An aspartate on a helix of the target, a HicA family toxin from a type II toxin-antitoxin system of Xanthomonadales, lay within reach of a serine and a pair of arginines on the sheet of an 84-residue minibinder. All structures and outcomes described here were computed, not measured.

Target sequence: MVRERPVTDREFKAVLKALGFVGRPQKGTSHELWVCGEGKDYRRVTVDAHHAPYHRQLLKLMLHDAGLSKDQFFRLLDRL

Starting binder: HLKPEIKKAALKLIAYQLKNGLGQLGSQQMENGDTAYFSLDPDEEKNEVTVRRVVADNRTFEAEMEGDNIELEEIPDDDDEENQ

Predicted structure:
């Protein structure tokens, strides 16, 4: 059983990077667009430091956008 | 019951973003006191934003918008802790 905990923007981005997402920060805003894949496999996730740390519901939303289960996410995070 | 709350919150968030700046992520307190979390699709060229996904009351919804009409379809929960 993977124990859920609040996740920082830095932690979330570290997992995205490990999965091959590429981030593009935008000037004049705190959010960053992270993308991976093409066509039907395209995934995009917005990471915004103002919403960090990411708790259960927000984290669930972000994980759906990234195509990750909670278990996959925390396993990867624990290895970093 | 939850869908009307989400739809009202979504429209409030969209109005806020149209006035204050478009974003891809947002949150809005619902009238029931709980907070809904939104994944959004901004279109800067058209100055529009639509809702993609919502999490509210630990439930996940896919959204489809047509003007001010928001259709919500609940997605099965894939939270591993709840399924063990």
């Amino acid at each position: 059983m993977v124990r859920e905990r609040p996740v920082t923007d830095r932690e979330f981005k570290a997992v995205l990077k490990a999965l091959g997402f590429v981030g593009r920060p935008q000037k004049g805003t705190s959010h960053e667009l992270w993308v991976c894949g093409e066509g039907k496999d395209y995934r995009r996730v917005t990471v915004d430091a103002h919403h960090a740390p990411y708790h259960r519901q927000l984290l669930k939303l972000m994980l759906h956008d990234a195509g990750l289960s909670k278990d996959q996410f925390f396993r990867l995070l624990d290895r970093l | 019951h939850l869908k009307p709350e989400i739809k009202k919150a979504a429209l409030k968030l969209i109005a806020y973003q149209l006035k204050n700046g478009l974003g891809q992520l947002g949150s809005q307190q619902m009238e029931n006191g709980d907070t809904a979390y939104f994944s959004l699709d901004p279109d800067e060229e058209k100055n529009e934003v639509t809702v993609r996904r919502v999490v509210a009351d630990n439930r996940t919804f896919e959204a489809e918008m047509e003007g001010d009409n928001i259709e919500l379809e609940e997605i099965p929960d894939d939270d591993d802790e709840e399924n063990q």

That aspartate, D65, shared its helix with Q57, L58, K60, L61 and H64, beside a strand bearing R44 and T46. Each mutant was built on, and compared with, the template, meaning the best design so far. Mutations always refer to the binder, and the residues they touch to the target.

In Y37→T/R52→Q, the tyrosine had rested against Q57 and L58, while the arginine had formed a salt bridge with D65 near the like-charged R44. Computationally, the mutant bound less favorably than the template. No reliable pose emerged. Loss of the ring or of the charge could have been responsible.

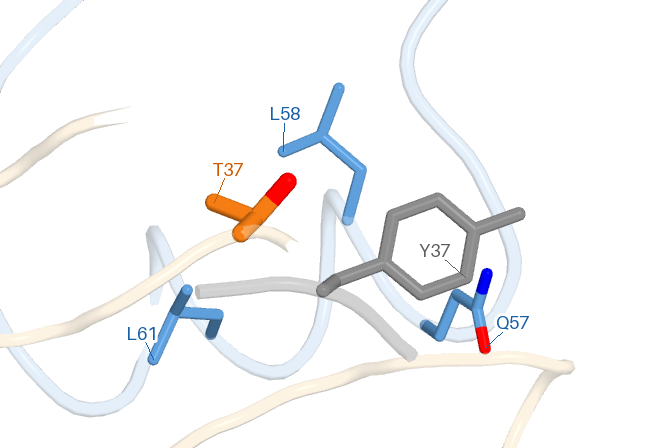
Y37→T by target Q57, L58 and L61, with old side chains gray, new ones orange and target residues blue in all close-ups. Dashes in these pictures mark polar contacts in a single prediction; the discussion ignores those that don't recur across predictions.

S39→N/A56→R replaced a serine that touched L61 and hydrogen-bonded to D65, and an alanine that grazed Q57. Predicted association deteriorated. The binder could not be placed with confidence, perhaps because one or both larger side chains crowded the target helix.

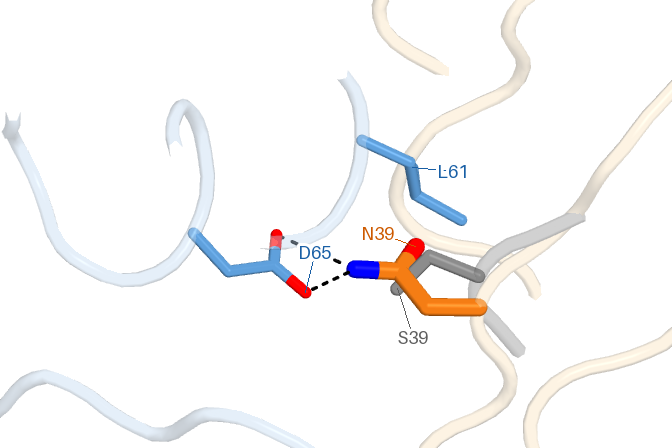
S39→N by target L61 and D65.

G23→H/Q24→L changed a loop glycine without steady contacts and a first-strand glutamine that lay against T46 and hydrogen-bonded to it. The model expected improved binding, and this mutant became the template. L24 packed on H31 and T46, H23 brushed H31 and D48, and binder N58 lost its hydrogen bond to R56. Added nonpolar contact may have outweighed the lost bonds, though neither mutation was tested alone.

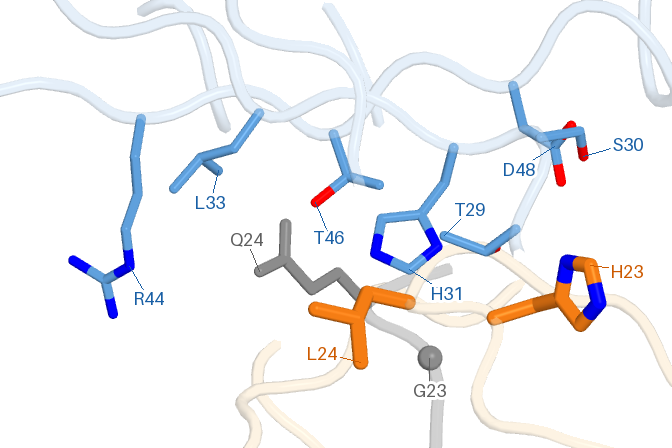
G23→H/Q24→L among target T29, S30, H31, L33, R44, T46 and D48.

In L25→M/R52→E, the leucine had nestled against T46, L58 and M62, and the arginine had lain along R44 while pairing with D65. The computed binding was far less favorable, and the pose was uncertain. Glutamate might have complemented R44 but would repel D65; the more flexible methionine may also have contributed.

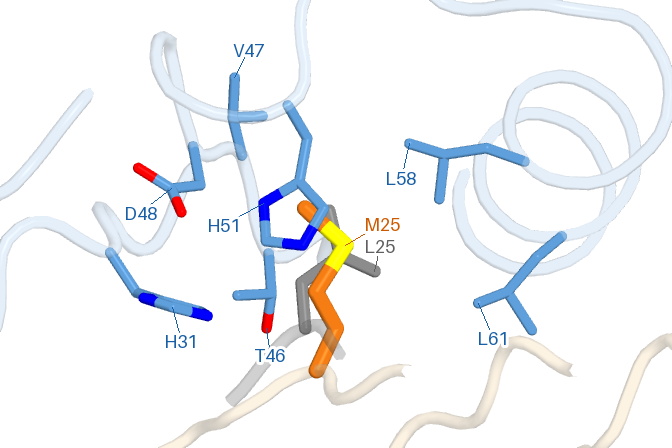
L25→M among target H31, T46, V47, D48, H51, L58 and L61.

L24→H/R52→W exchanged the leucine on H31 and T46, and the same arginine, for aromatic residues. Modelled association deteriorated sharply, leaving no dependable pose. Like glutamine and glutamate, tryptophan could not form a salt bridge with D65, a plausible common cause, although each came with another mutation.

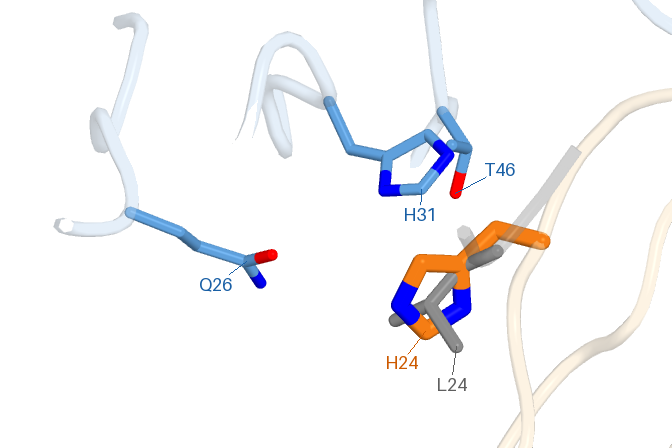
L24→H by target Q26, H31 and T46.

N58→G removed a loop side chain that hydrogen-bonded to K60, at a position with backbone bonds to Q57 and K60. The model expected diminished binding. The backbone bonds survived, but the side-chain bond vanished, as did one from binder D79 to the backbone of K70, while binder H23 settled on H31. The amide probably helped hold the lysine, and glycine may have loosened the loop.

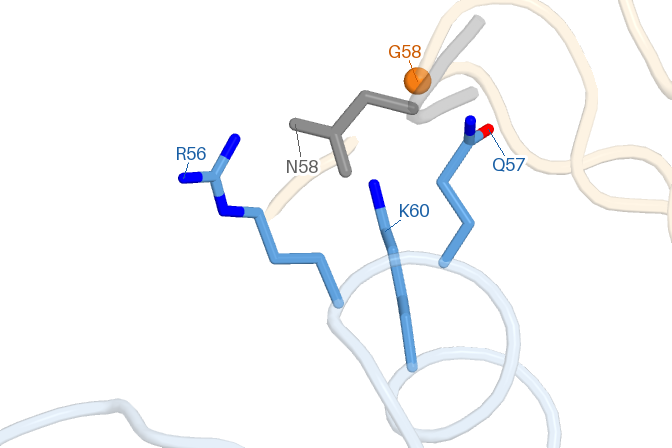
N58→G by target R56, Q57 and K60.

Q17→Y/E31→A altered a helix residue and a loop residue, neither in steady contact with the target. Computationally, this mutant bound far more favorably, and it became the template. The new side chains made no steady contact either. However, binder L22 and H23 now packed on Q26, with H23 adding a backbone hydrogen bond, while L24 left T46 and S39 left L61. An indirect effect on the binder's loop was possible, but the contacts did not reveal how it arose or from which mutation.

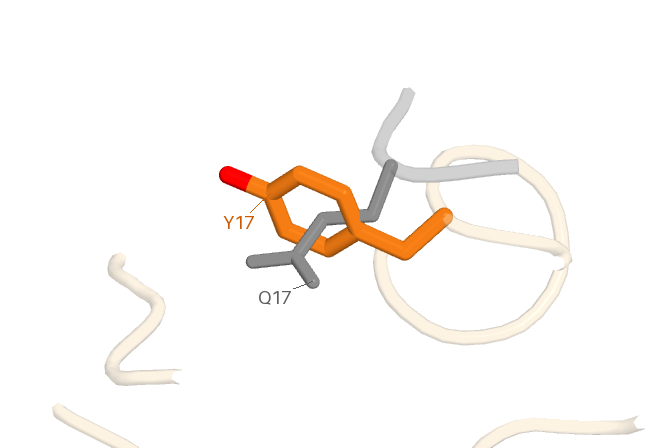
Q17→Y, with no target residue close enough to be drawn.

In L24→I/R53→Q, the leucine had touched H31, and the arginine had stretched over L61 and H64 while forming a salt bridge with D65. Predicted association deteriorated greatly, and no convincing complex formed. Glutamine lacked arginine's reach and charge, though isoleucine's different shape may have mattered too.

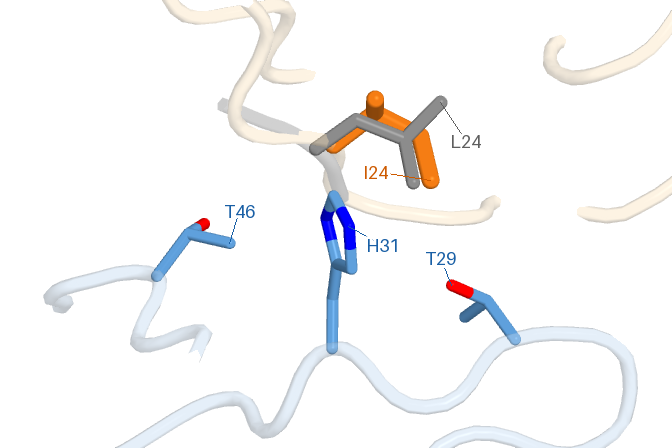
L24→I by target T29, H31 and T46.

H23→Y/L25→I changed the histidine lying on Q26 and L33 and the leucine lying on H31, T46, V47 and L58, which had backbone bonds to Q26 and H31, respectively. The model expected greatly diminished binding. It found no trustworthy pose, so a larger ring or branching next to the backbone could only be suspected of spoiling the fit.

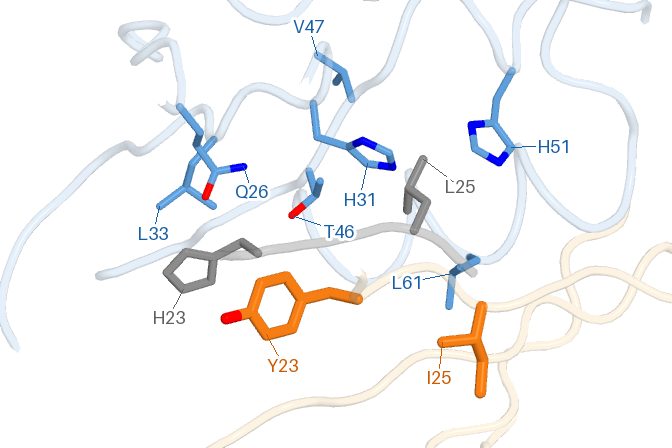
H23→Y/L25→I laid onto the template's pose, among target Q26, H31, L33, T46, V47, H51 and L61.

L22→R put a charge in place of a loop leucine that leaned on Q26 and T29. The computed binding was much less favorable. Arginine only skimmed Q26 and H31. Binder H23 lost its backbone bond to Q26 and L24 came off H31, although S39 regained L61. A compact nonpolar side chain apparently helped seat this whole stretch.

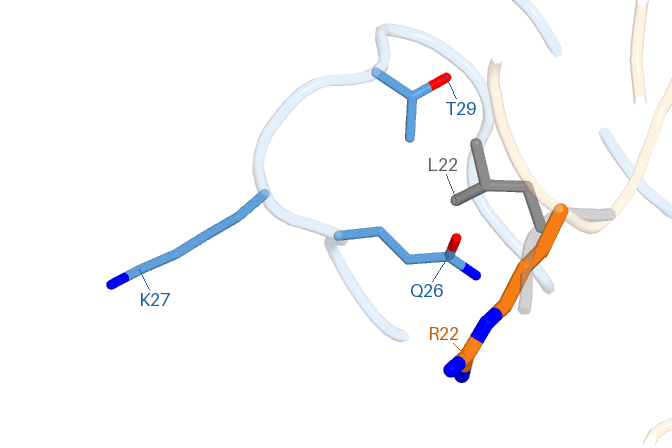
L22→R by target Q26, K27 and T29.

H23→Q replaced only the histidine that lay on Q26 and L33. Modelled association deteriorated markedly. Glutamine packed on H31 instead, and the backbone bond to Q26 disappeared. Binder L22 left Q26, L24 moved from H31 to T46, and L25 lost its backbone bond to H31, while S39 returned to L61. The histidine ring probably kept the loop aligned in a way a flexible amide could not.

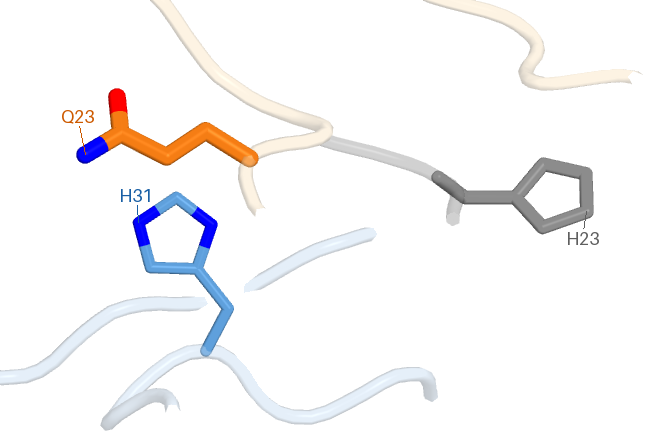
H23→Q by target H31, with the old binder laid onto the new pose.

H23→Q/D34→Q combined that mutation with one at a second-strand aspartate lacking steady contacts. The model again expected greatly diminished binding. Q34 stayed clear of the target, while Q23 touched H31 and hydrogen-bonded to it and T29. Binder L24 gained a backbone bond to H31 but shifted its packing to T46, L22 left Q26, and L25 left V47. New hydrogen bonds apparently could not make up for the displaced loop.

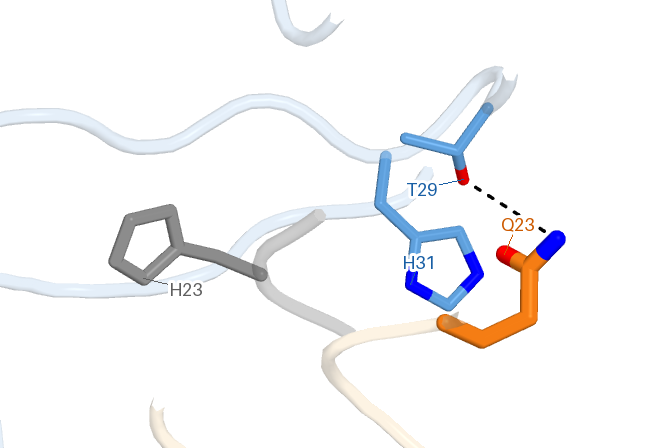
H23→Q by target T29 and H31, with the old binder laid onto the new pose.

In L25→W/R53→V, the leucine had sat among H31, T46, V47 and L58, and the arginine had spanned L61, H64 and D65. Computationally, the mutant bound far less favorably, with no well-defined pose. Tryptophan may have been too bulky, and valine, like glutamine earlier, gave up the salt bridge.

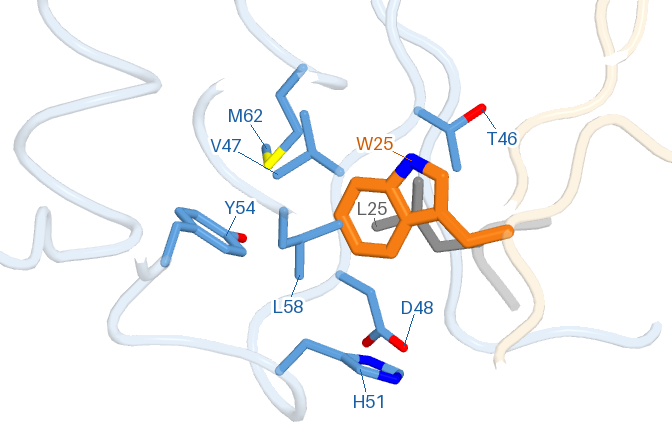
L25→W among target T46, V47, D48, H51, Y54, L58 and M62.

L24→V/F38→Y changed the leucine on H31 and a second-strand phenylalanine that just reached L61. Predicted association deteriorated steeply. The pose shifted, with V24 only grazing H31 and T46, and Y38 still marginal at L61. Binder L22 left Q26, L25 left V47, and T60 lost a hydrogen bond to H64. Valine, like isoleucine, may have branched too near the backbone, though the added hydroxyl could not be excluded.

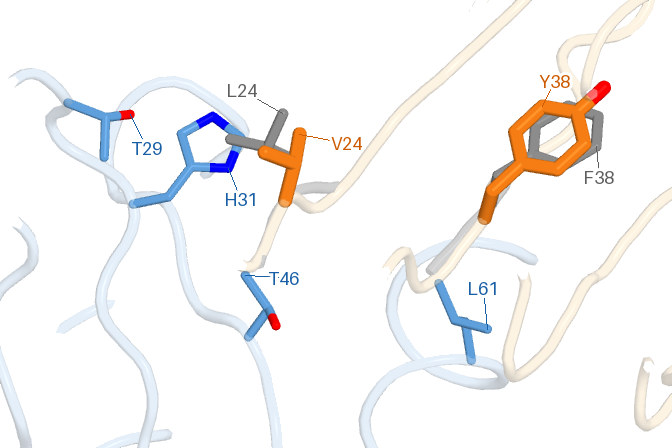
L24→V/F38→Y by target T29, H31, T46 and L61.

A56→Q enlarged the third-strand alanine that lightly touched Q57. The model expected greatly diminished binding and could not settle on a pose. Together with the earlier arginine, this suggested that long polar side chains were poorly tolerated here, for reasons the slight contact did not explain.

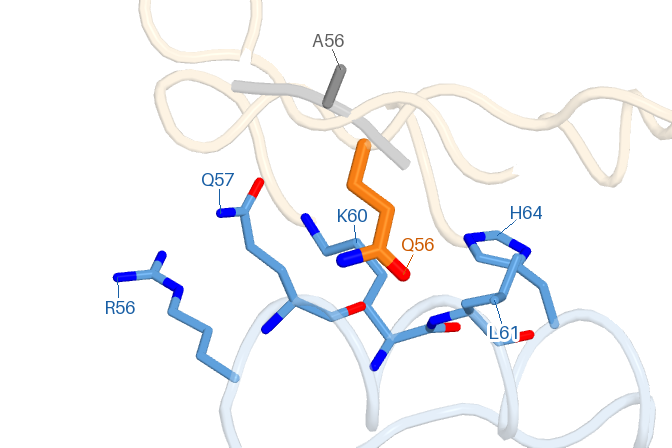
A56→Q laid onto the template's pose, by target R56, Q57, K60, L61 and H64.

T60→V swapped a hydroxyl for a methyl on the fourth strand, where threonine had packed on H64 and hydrogen-bonded to it. The computed binding was more favorable, and the mutation was kept. Valine touched both K60 and H64, while binder L25 lost contact with L58. Covering the lysine's hydrocarbon stem was probably worth more than the hydrogen bond.

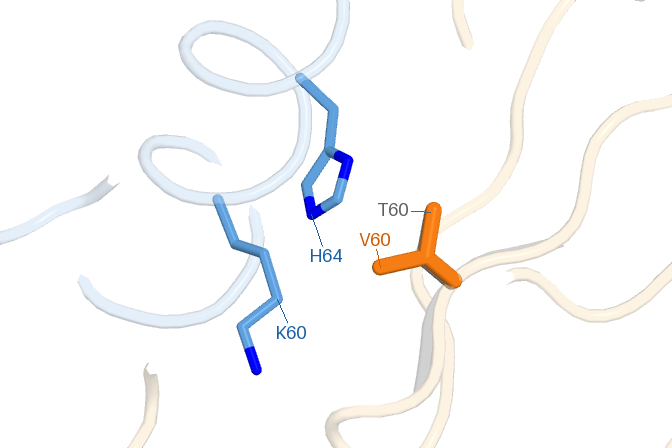
T60→V by target K60 and H64.

The best design overall carried Q17→Y/G23→H/Q24→L/E31→A/T60→V. It had a confidently modelled interface and was predicted to bind far better than the starting binder.

Final binder: HLKPEIKKAALKLIAYYLKNGLHLLGSQQMANGDTAYFSLDPDEEKNEVTVRRVVADNRVFEAEMEGDNIELEEIPDDDDEENQ

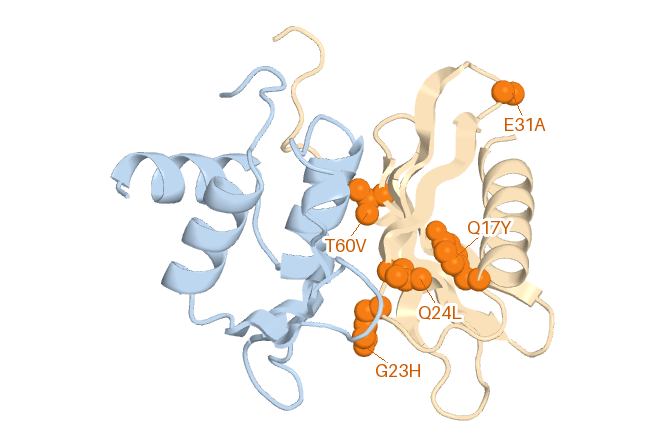
The final complex, target pale blue and binder pale orange, with side chains that differ from the start as orange spheres.

Against target Q26, T29, H31, L33 and T46, the predictions favored a binder stretch of leucine at 22, histidine at 23 and leucines at 24 and 25. Along the target helix, they favored small alanine at binder position 56, asparagine at 58 to bond with K60, and nonpolar valine at 60 over K60 and H64. Binder Y17 and A31 were favored as a pair, away from the interface.

The best models also kept binder S39, R52 and R53 around target D65, Y37 on Q57 and L58, V55 on the same helix, and D41 and D77 paired with R44 and K60, although none was varied alone. The predictions argued most directly against arginine at 22, glutamine at 23 or 56, and glycine at 58, and more tentatively against reshaping the leucines at 24 and 25 or removing either positive charge beside the target's aspartate.